# Reading the interface between a nanobody and an ArsR-type domain

The starting design was a nanobody (VHH) of 120 residues, set against an HTH arsR-type domain-containing protein from Bacillota. Nothing here was measured experimentally: the structures and the effects on binding are all computational predictions.

Target sequence: MLEGVKIEALSRLFKVFGEPTRIKILWALNVHELCVLDICEVLDMTKSAVSHQLSTLKEAKLVKSRREGKEVYYSLDDEHVKEIFETGIVHVSHRCREGEKE

Starting nanobody: QVQLQESGGGLVQAGGSLRLSCAASGSGVYILLGDWDRQAPGKQRELVATISRRGITKYADSVKGRFTISRDNAKNTVYLQMNSLKPEDTAVYYCNAWIFDRGGGINEYWGQGTQVTVSS

The predicted pose of the binder on its target:
């Protein structure tokens, strides 16, 4: 049984997950670390929009950052975040195709 | 531009095996999610197997224990090992993938299909 604090934290985590733009950012970061400009290029987004989304994701502990020289690189926060994301993608792939029957 | 190249289809007797391959062309591309679908004549397309970048898999019930999906990230290739083939497995098999391309973003691609025919 989850404690009340853990229930709230889990709820907030999935609310942040459940936004299509943030899903795209998380999926790009699944490959390897990316800086803001890389994410802008990959997703065809403005620097302002990407920075805002990364701030939200970092606050929710879905991504982390590190500095290397002049660049700040983002990655998925830990292995559990990676597993949650990957399980979800596989799950929805099978569900979507089940609905394609005539 | 990124393309998927399928290979490994053909004619095989029941009980036999085939290995399908699906390779993503281009440098700097990564398969995020790989799927194999199949479509038999007069039937709807069916998802056969899925593999995530980290290797999480899921299979259609009809192929569990007989088919194995795998991937080689260094070659940007997804495989489908098909064992204990039955006439019911006869279909056109399609590779489908979501691919990360640093220059082109995240997009979905389909192969052109490869025929698998299992004779009794």
């Amino acid at each position: 049984m989850l404690e009340g604090v853990k229930i709230e934290a889990l709820s907030r985590l999935f609310k942040v997950f459940g936004e299509p733009t943030r899903i795209k950012i998380l999926w790009a970061l699944n490959v390897h670390e990316l800086c803001v400009l890389d994410i802008c290029e990959v997703l065809d987004m403005t620097k302002s929009a990407v920075s805002h989304q990364l701030s939200t994701l970092k606050e929710a502990k879905l991504v982390k950052s590190r500095r290397e020289g002049k660049e700040v690189y983002y990655s998925l926060d830990d292995e559990h975040v990676k597993e949650i994301f990957e399980t979800g993608i596989v799950h929805v792939s099978h569900r979507c195709r089940e609905g394609e029957k005539e | 531009q990124v393309q998927l190249q399928e290979s490994g289809g053909g004619l095989v007797q029941a009980g036999g095996s085939l290995r399908l391959s699906c390779a993503a062309s281009g440098s700097g591309v990564y398969i995020l999610l790989g799927d194999w679908d199949r479509q038999a004549p007069g039937k709807q397309r069916e998802l056969v197997a899925t593999i995530s970048r980290r290797g999480i898999t899921k299979y259609a019930d009809s192929v569990k224990g007989r088919f194995t999906i795998s991937r080689d990230n260094a070659k940007n290739t997804v495989y489908l090992q098909m064992n204990s083939l039955k006439p019911e497995d006869t279909a056109v098999y399609y590779c489908n993938a979501w691919i990360f391309d640093r220059g082109g973003g995240i997009n979905e691609y389909w192969g052109q299909g490869t025929q698998v025919t299992v004779s009794s």

Residues are numbered sequentially along each chain, without an antibody numbering scheme.

The nanobody sat against a largely helical surface. Its CDR1 residues Y30, L32 and L33 rested on target V31, W27 and I89, respectively. CDR2 lay along target K82, E86, V90 and H94. From CDR3, W98 and I106 met target W27, F100 covered target A28, V31 and V42, and R102 bonded to target H32 and D38. Target R97 formed salt bridges with binder D35 and D37 and a hydrogen bond with binder N96.

Each variant carried one or more swaps in the binder and was compared with the template, the best design up to that point.

## D35N + I56G + Y59F

Against the template, D35N + I56G + Y59F was predicted to lose heavily on binding. The variant could not be placed on the target with confidence, leaving only the old contacts as a guide. D35N removed a charge that had paired with target R97, and I56G removed a side chain that had lain on target E86 and V90. Y59 had made no lasting contact. Either of the first two swaps could have been costly, but their effects were not separated.

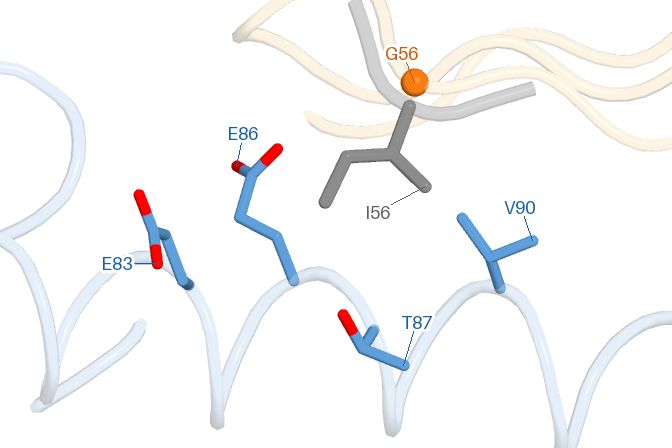
I56G laid onto the template's pose near target E86, T87 and V90, with the old side chain in gray, the new residue in orange and target residues in blue. Throughout, dashed lines are the polar contacts of just the one model drawn; only those that persist from model to model count as bonds in the text.

## L32M + R53Y

The modelling marked L32M + R53Y as probably a better binder. In CDR1, M32 kept leucine's contact with target W27 and also reached V31. In CDR2, Y53 retained the backbone hydrogen bond to target E86 and brought its ring against V31 too. Neighboring binder R54 gave up a salt bridge to target E79 but gained hydrogen bonds to N30.

A flexible methionine and a broad aromatic ring plausibly buried the nonpolar valine more completely, although this variant alone could not divide the credit. Both swaps entered the template.

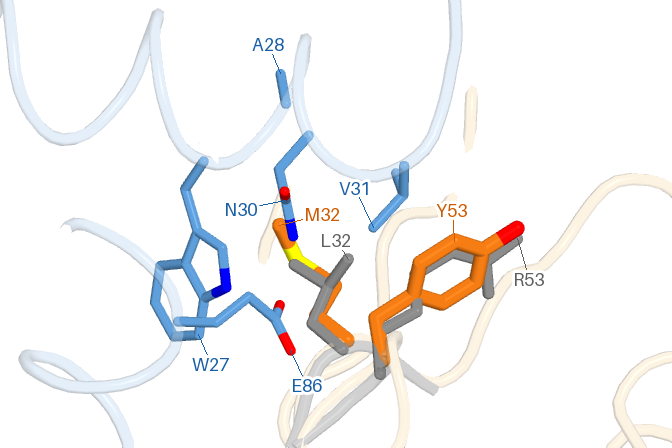
L32M + R53Y beside target W27, N30, V31 and E86.

## F100P

With F100P, the predicted result was a large loss of binding. In the template, this CDR3 ring had covered target A28, V31, L34 and V42, whereas the proline variant found no reliable pose. Proline has a short reach and restricts the backbone, so it may have both uncovered the patch and bent the loop.

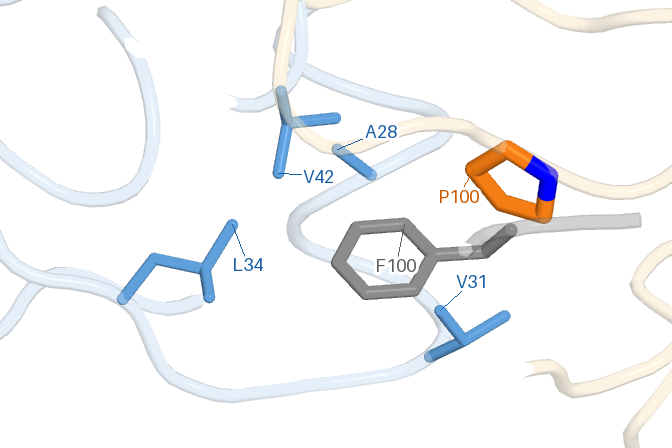
F100P laid onto the template's pose, with target A28, V31, L34 and V42.

## F100L

In a word, the prediction for F100L was neutral. Leucine held on to target V31 and V42 but not A28 or L34, and binder I106 slipped off target W27. The site apparently needed no aromatic ring, provided that a sizeable hydrophobic side chain covered the two valines. The template kept F100.

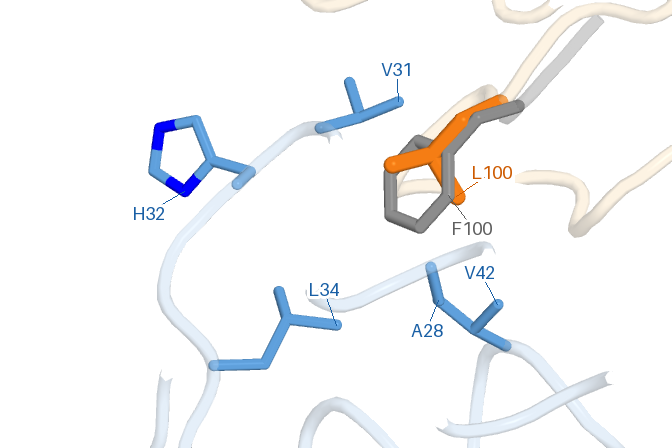
F100L among target A28, V31, H32, L34 and V42.

## S52A + R54H + F100L

Set against the template, S52A + R54H + F100L came out as a likely winner on predicted binding. A52 lost serine's hydrogen bond to target E86 but stayed in contact with it. H54 lost the bond to the side chain of target N30, while keeping those to the N30 backbone and to E86. It also lay against target K82 without arginine's full positive charge. L100 touched target A28, V31 and V42, and binder L33 gained target W27 as binder I106 left it.

Since F100L had been neutral alone, the gain probably involved the CDR2 swaps. Relief of repulsion from K82 was a reasonable explanation, but R54H was never isolated. All three swaps were carried forward.

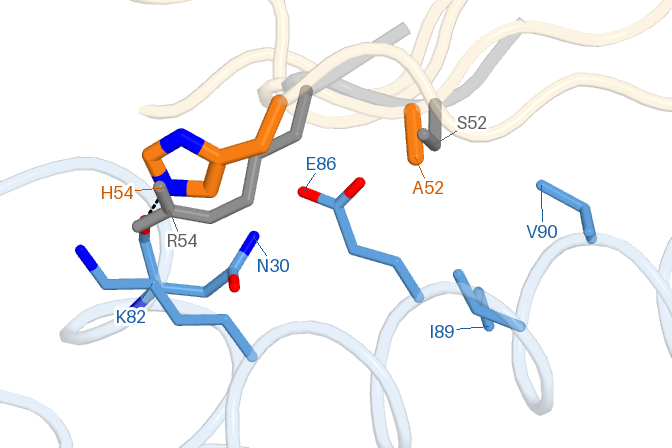
S52A + R54H near target N30, K82, E86 and V90.

## K58N + G105L

K58N + G105L was scored as probably a much worse binder. The long K58 in CDR2 had lain across target V90 and H94, with a backbone hydrogen bond to H94; the shorter asparagine kept only V90. In CDR3, L105 merely grazed target V42, as glycine had. Binder L33 lost target W27, L100 lost A28, and I106 moved from V42 to W27. The damage could have come from either site.

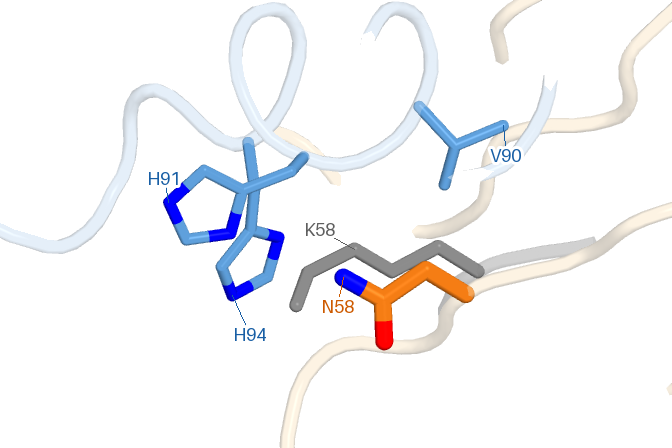
K58N beside target V90, H91 and H94.

## M32V + Y53N + E108Q

Taking on M32V + Y53N + E108Q brought a steep predicted drop in binding. No dependable pose emerged. The first two swaps shortened side chains that had covered target V31, which may have left it exposed. Binder E108 had only brushed target R97, though the loss of its charge could also have contributed.

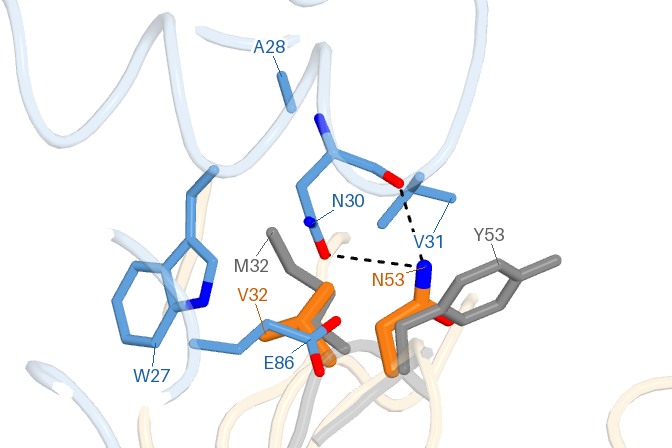
M32V + Y53N with target W27, N30, V31 and E86.

## I56T

The computed verdict on I56T was neutral. Threonine preserved isoleucine's contacts with target E86 and V90, including the backbone hydrogen bond to E86, and added a side-chain bond to that glutamate. Binder D35 also settled against target R97. Both side chains branch at the beta carbon, so the shape probably carried over, while the new bond may only have offset the lost nonpolar surface. I56 stayed.

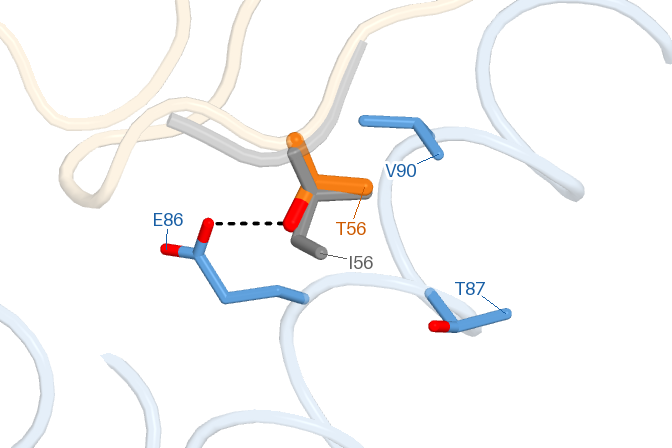
I56T next to target E86, T87 and V90.

## M32I + R102N

Compared with the template, M32I + R102N likely lost ground on predicted binding. I32 still touched target W27 and V31. R102, by now only skimming target D38, E41 and V42, became an asparagine that skimmed the latter two.

The clearer changes lay elsewhere: binder Y30 lost a hydrogen bond to target H32, binder H54 left target K82, and binder I106 traded target V42 for W27. The loops may have shifted, but neither swap could be singled out.

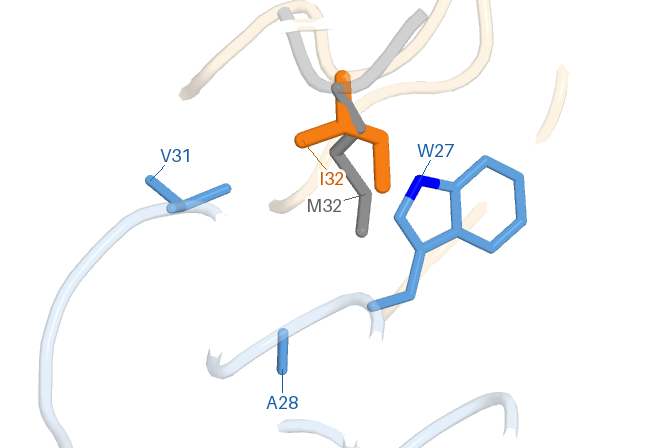
M32I against target W27, A28 and V31.

## I56N

The prediction labelled I56N a far worse binder. Asparagine still touched target E86 and V90, but the backbone hydrogen bond to E86 disappeared, and binder L100 lost target A28. Threonine had been tolerated here, so polarity alone was an unlikely cause. Asparagine lacks the beta branch and methyl group shared by the other two, which may have helped seat CDR2 on the helix.

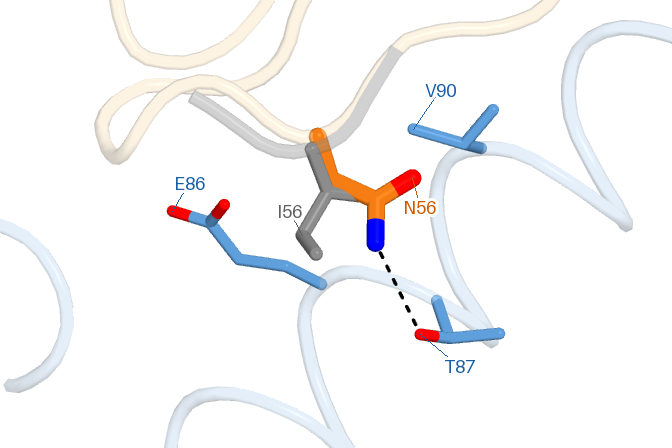
I56N next to target E86, T87 and V90.

## G105N

When the binder took on G105N, the modelled result was a large loss of binding. Glycine had scarcely reached target V42, and asparagine made no stable contact, so direct interactions explained little. As in the variant containing G105L, however, binder L33, L100 and I106 lost target W27, A28 and V42, respectively. That repetition suggested that glycine allowed a CDR3 shape which larger residues disturbed.

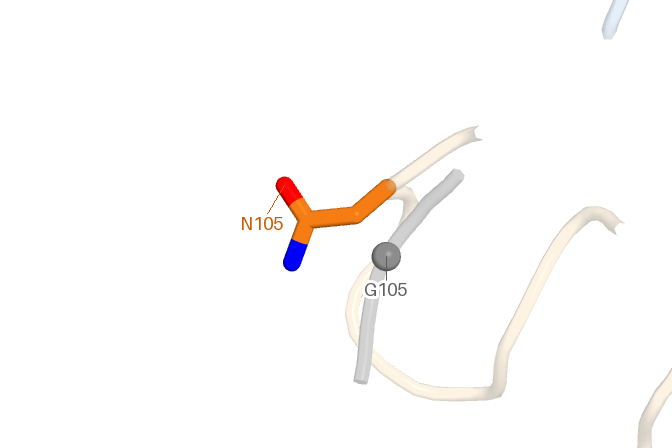
G105N, with the old binder laid onto the new pose and no target residue near enough to draw.

## Y53R

Summed up briefly, the forecast for Y53R was much worse. Arginine still touched target V31, but the backbone hydrogen bond to target E86 was lost, as was binder L33's contact with target W27. Binder D35 gained packing against target R97, while binder E108 came near the like-charged target E100. This reversal isolated position 53 and suggested that tyrosine had contributed to the earlier gain from L32M + R53Y.

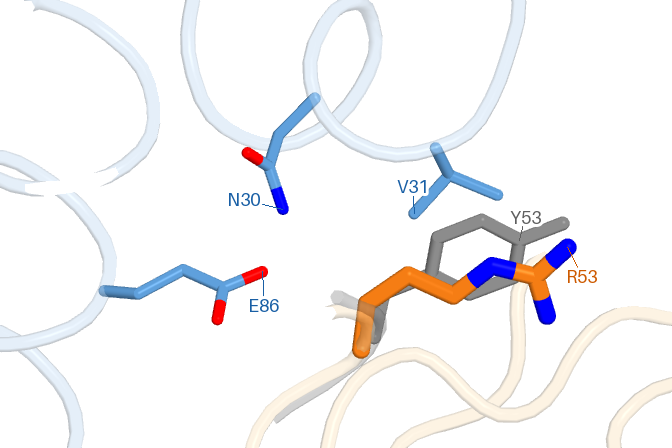
Y53R beside target N30, V31 and E86.

## L33I + Y53N + I56N

Against the template, L33I + Y53N + I56N was expected to lose by a wide margin. Its position on the target could not be modelled confidently. L33I reshaped a side chain that had bridged target W27 and I89, and Y53N removed the ring from target V31. I56N had already been very costly in prediction by itself, so little could be concluded about the other swaps.

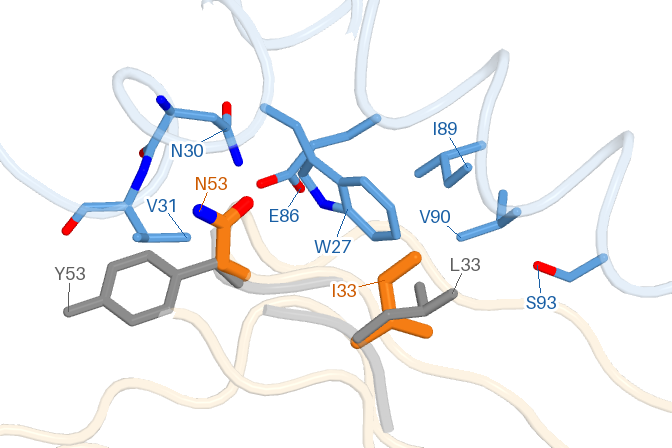
L33I + Y53N laid onto the template's pose near target W27, V31, E86 and I89.

## R102L

R102L was computed to be probably a better binder. Arginine had hovered at the edge of target D38, E41 and V42, whereas leucine settled against the loop residue H32 of the target. Binder L100 lost target A28. A compact nonpolar side chain on the histidine ring was apparently worth more than a flexible charge with no firm partner. L102 joined the template.

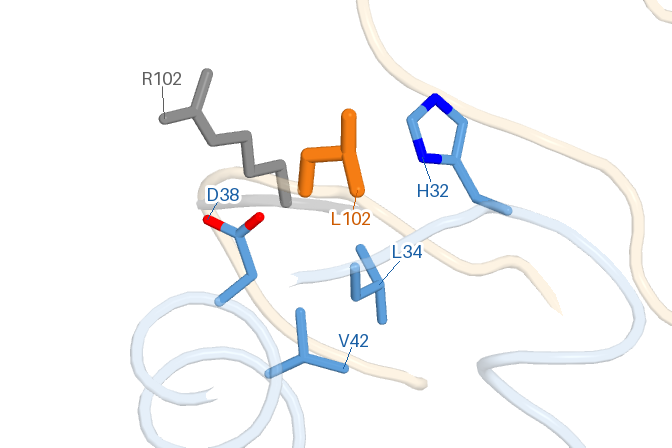
R102L near target H32, L34, D38 and V42.

## I56T + T57A

With I56T + T57A, the expected result was essentially no change in binding. T56 formed backbone and side-chain hydrogen bonds to target E86 and kept V90, but lost the contact that I56 now made with target T87. A57 gave up only a glancing touch on V90. Threonine again seemed a fair substitute at position 56, and the template was unchanged.

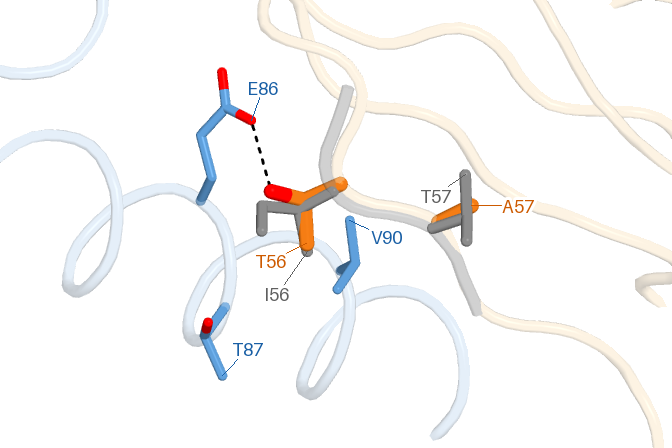
I56T + T57A with target E86, T87 and V90.

## Y53R on the template carrying L102

In a word, Y53R was predicted to be worse, though less severely than before. This time arginine kept the backbone hydrogen bond to target E86, touched V31 and even bonded to the V31 backbone. Binder L47 lost target S93. Because the E86 bond survived, its loss could not explain both results; more likely, an aromatic ring suited the valine better than a charged chain did. Y53 stayed.

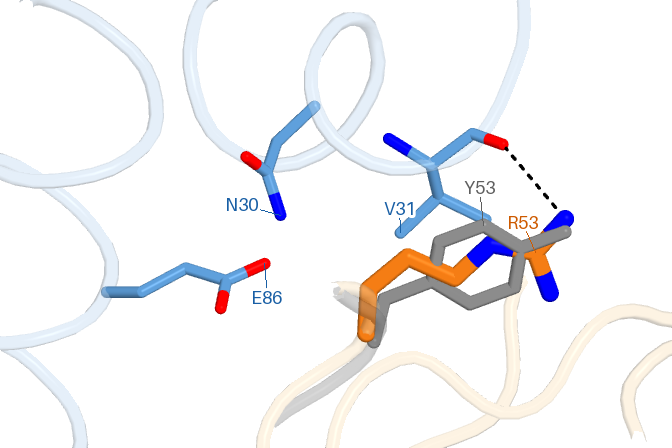
Y53R with target N30, V31 and E86.

## The best design

The best design was the template that came from R102L. It differed from the start by L32M + S52A + R53Y + R54H + F100L + R102L, had a confidently modelled interface, and was predicted to bind far better.

Final nanobody: QVQLQESGGGLVQAGGSLRLSCAASGSGVYIMLGDWDRQAPGKQRELVATIAYHGITKYADSVKGRFTISRDNAKNTVYLQMNSLKPEDTAVYYCNAWILDLGGGINEYWGQGTQVTVSS

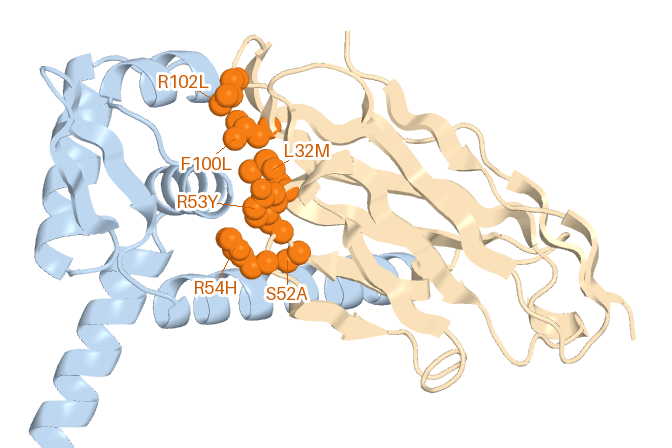
The whole final complex, with the target in pale blue, the binder in pale orange and the side chains changed from the start as orange spheres.

## What the target wanted from a binder

The predictions favored broad nonpolar cover over target W27, V31, H32 and V42. Binder Y30, M32, L33 and W98 supplied part of it, together with tyrosine at 53, leucine or phenylalanine at 100, and leucine at 102.

Along the target helix bearing E86 and V90, they favored a beta-branched isoleucine or threonine at binder position 56. The best design also had a small A52, H54 beside target K82, and a long K58 reaching target H94, although none was tested alone. Binder D35, D37 and N96 held target R97 from start to finish, making acidic and hydrogen-bonding partners there sensible to keep.

The predictions argued against arginine at binder position 53, asparagine at 56, proline at 100 and, in both variants tried, replacing G105. An added hydrogen bond was not enough to improve predicted binding; the favored designs covered the target's nonpolar surface while apparently preserving the shapes of the binder's loops.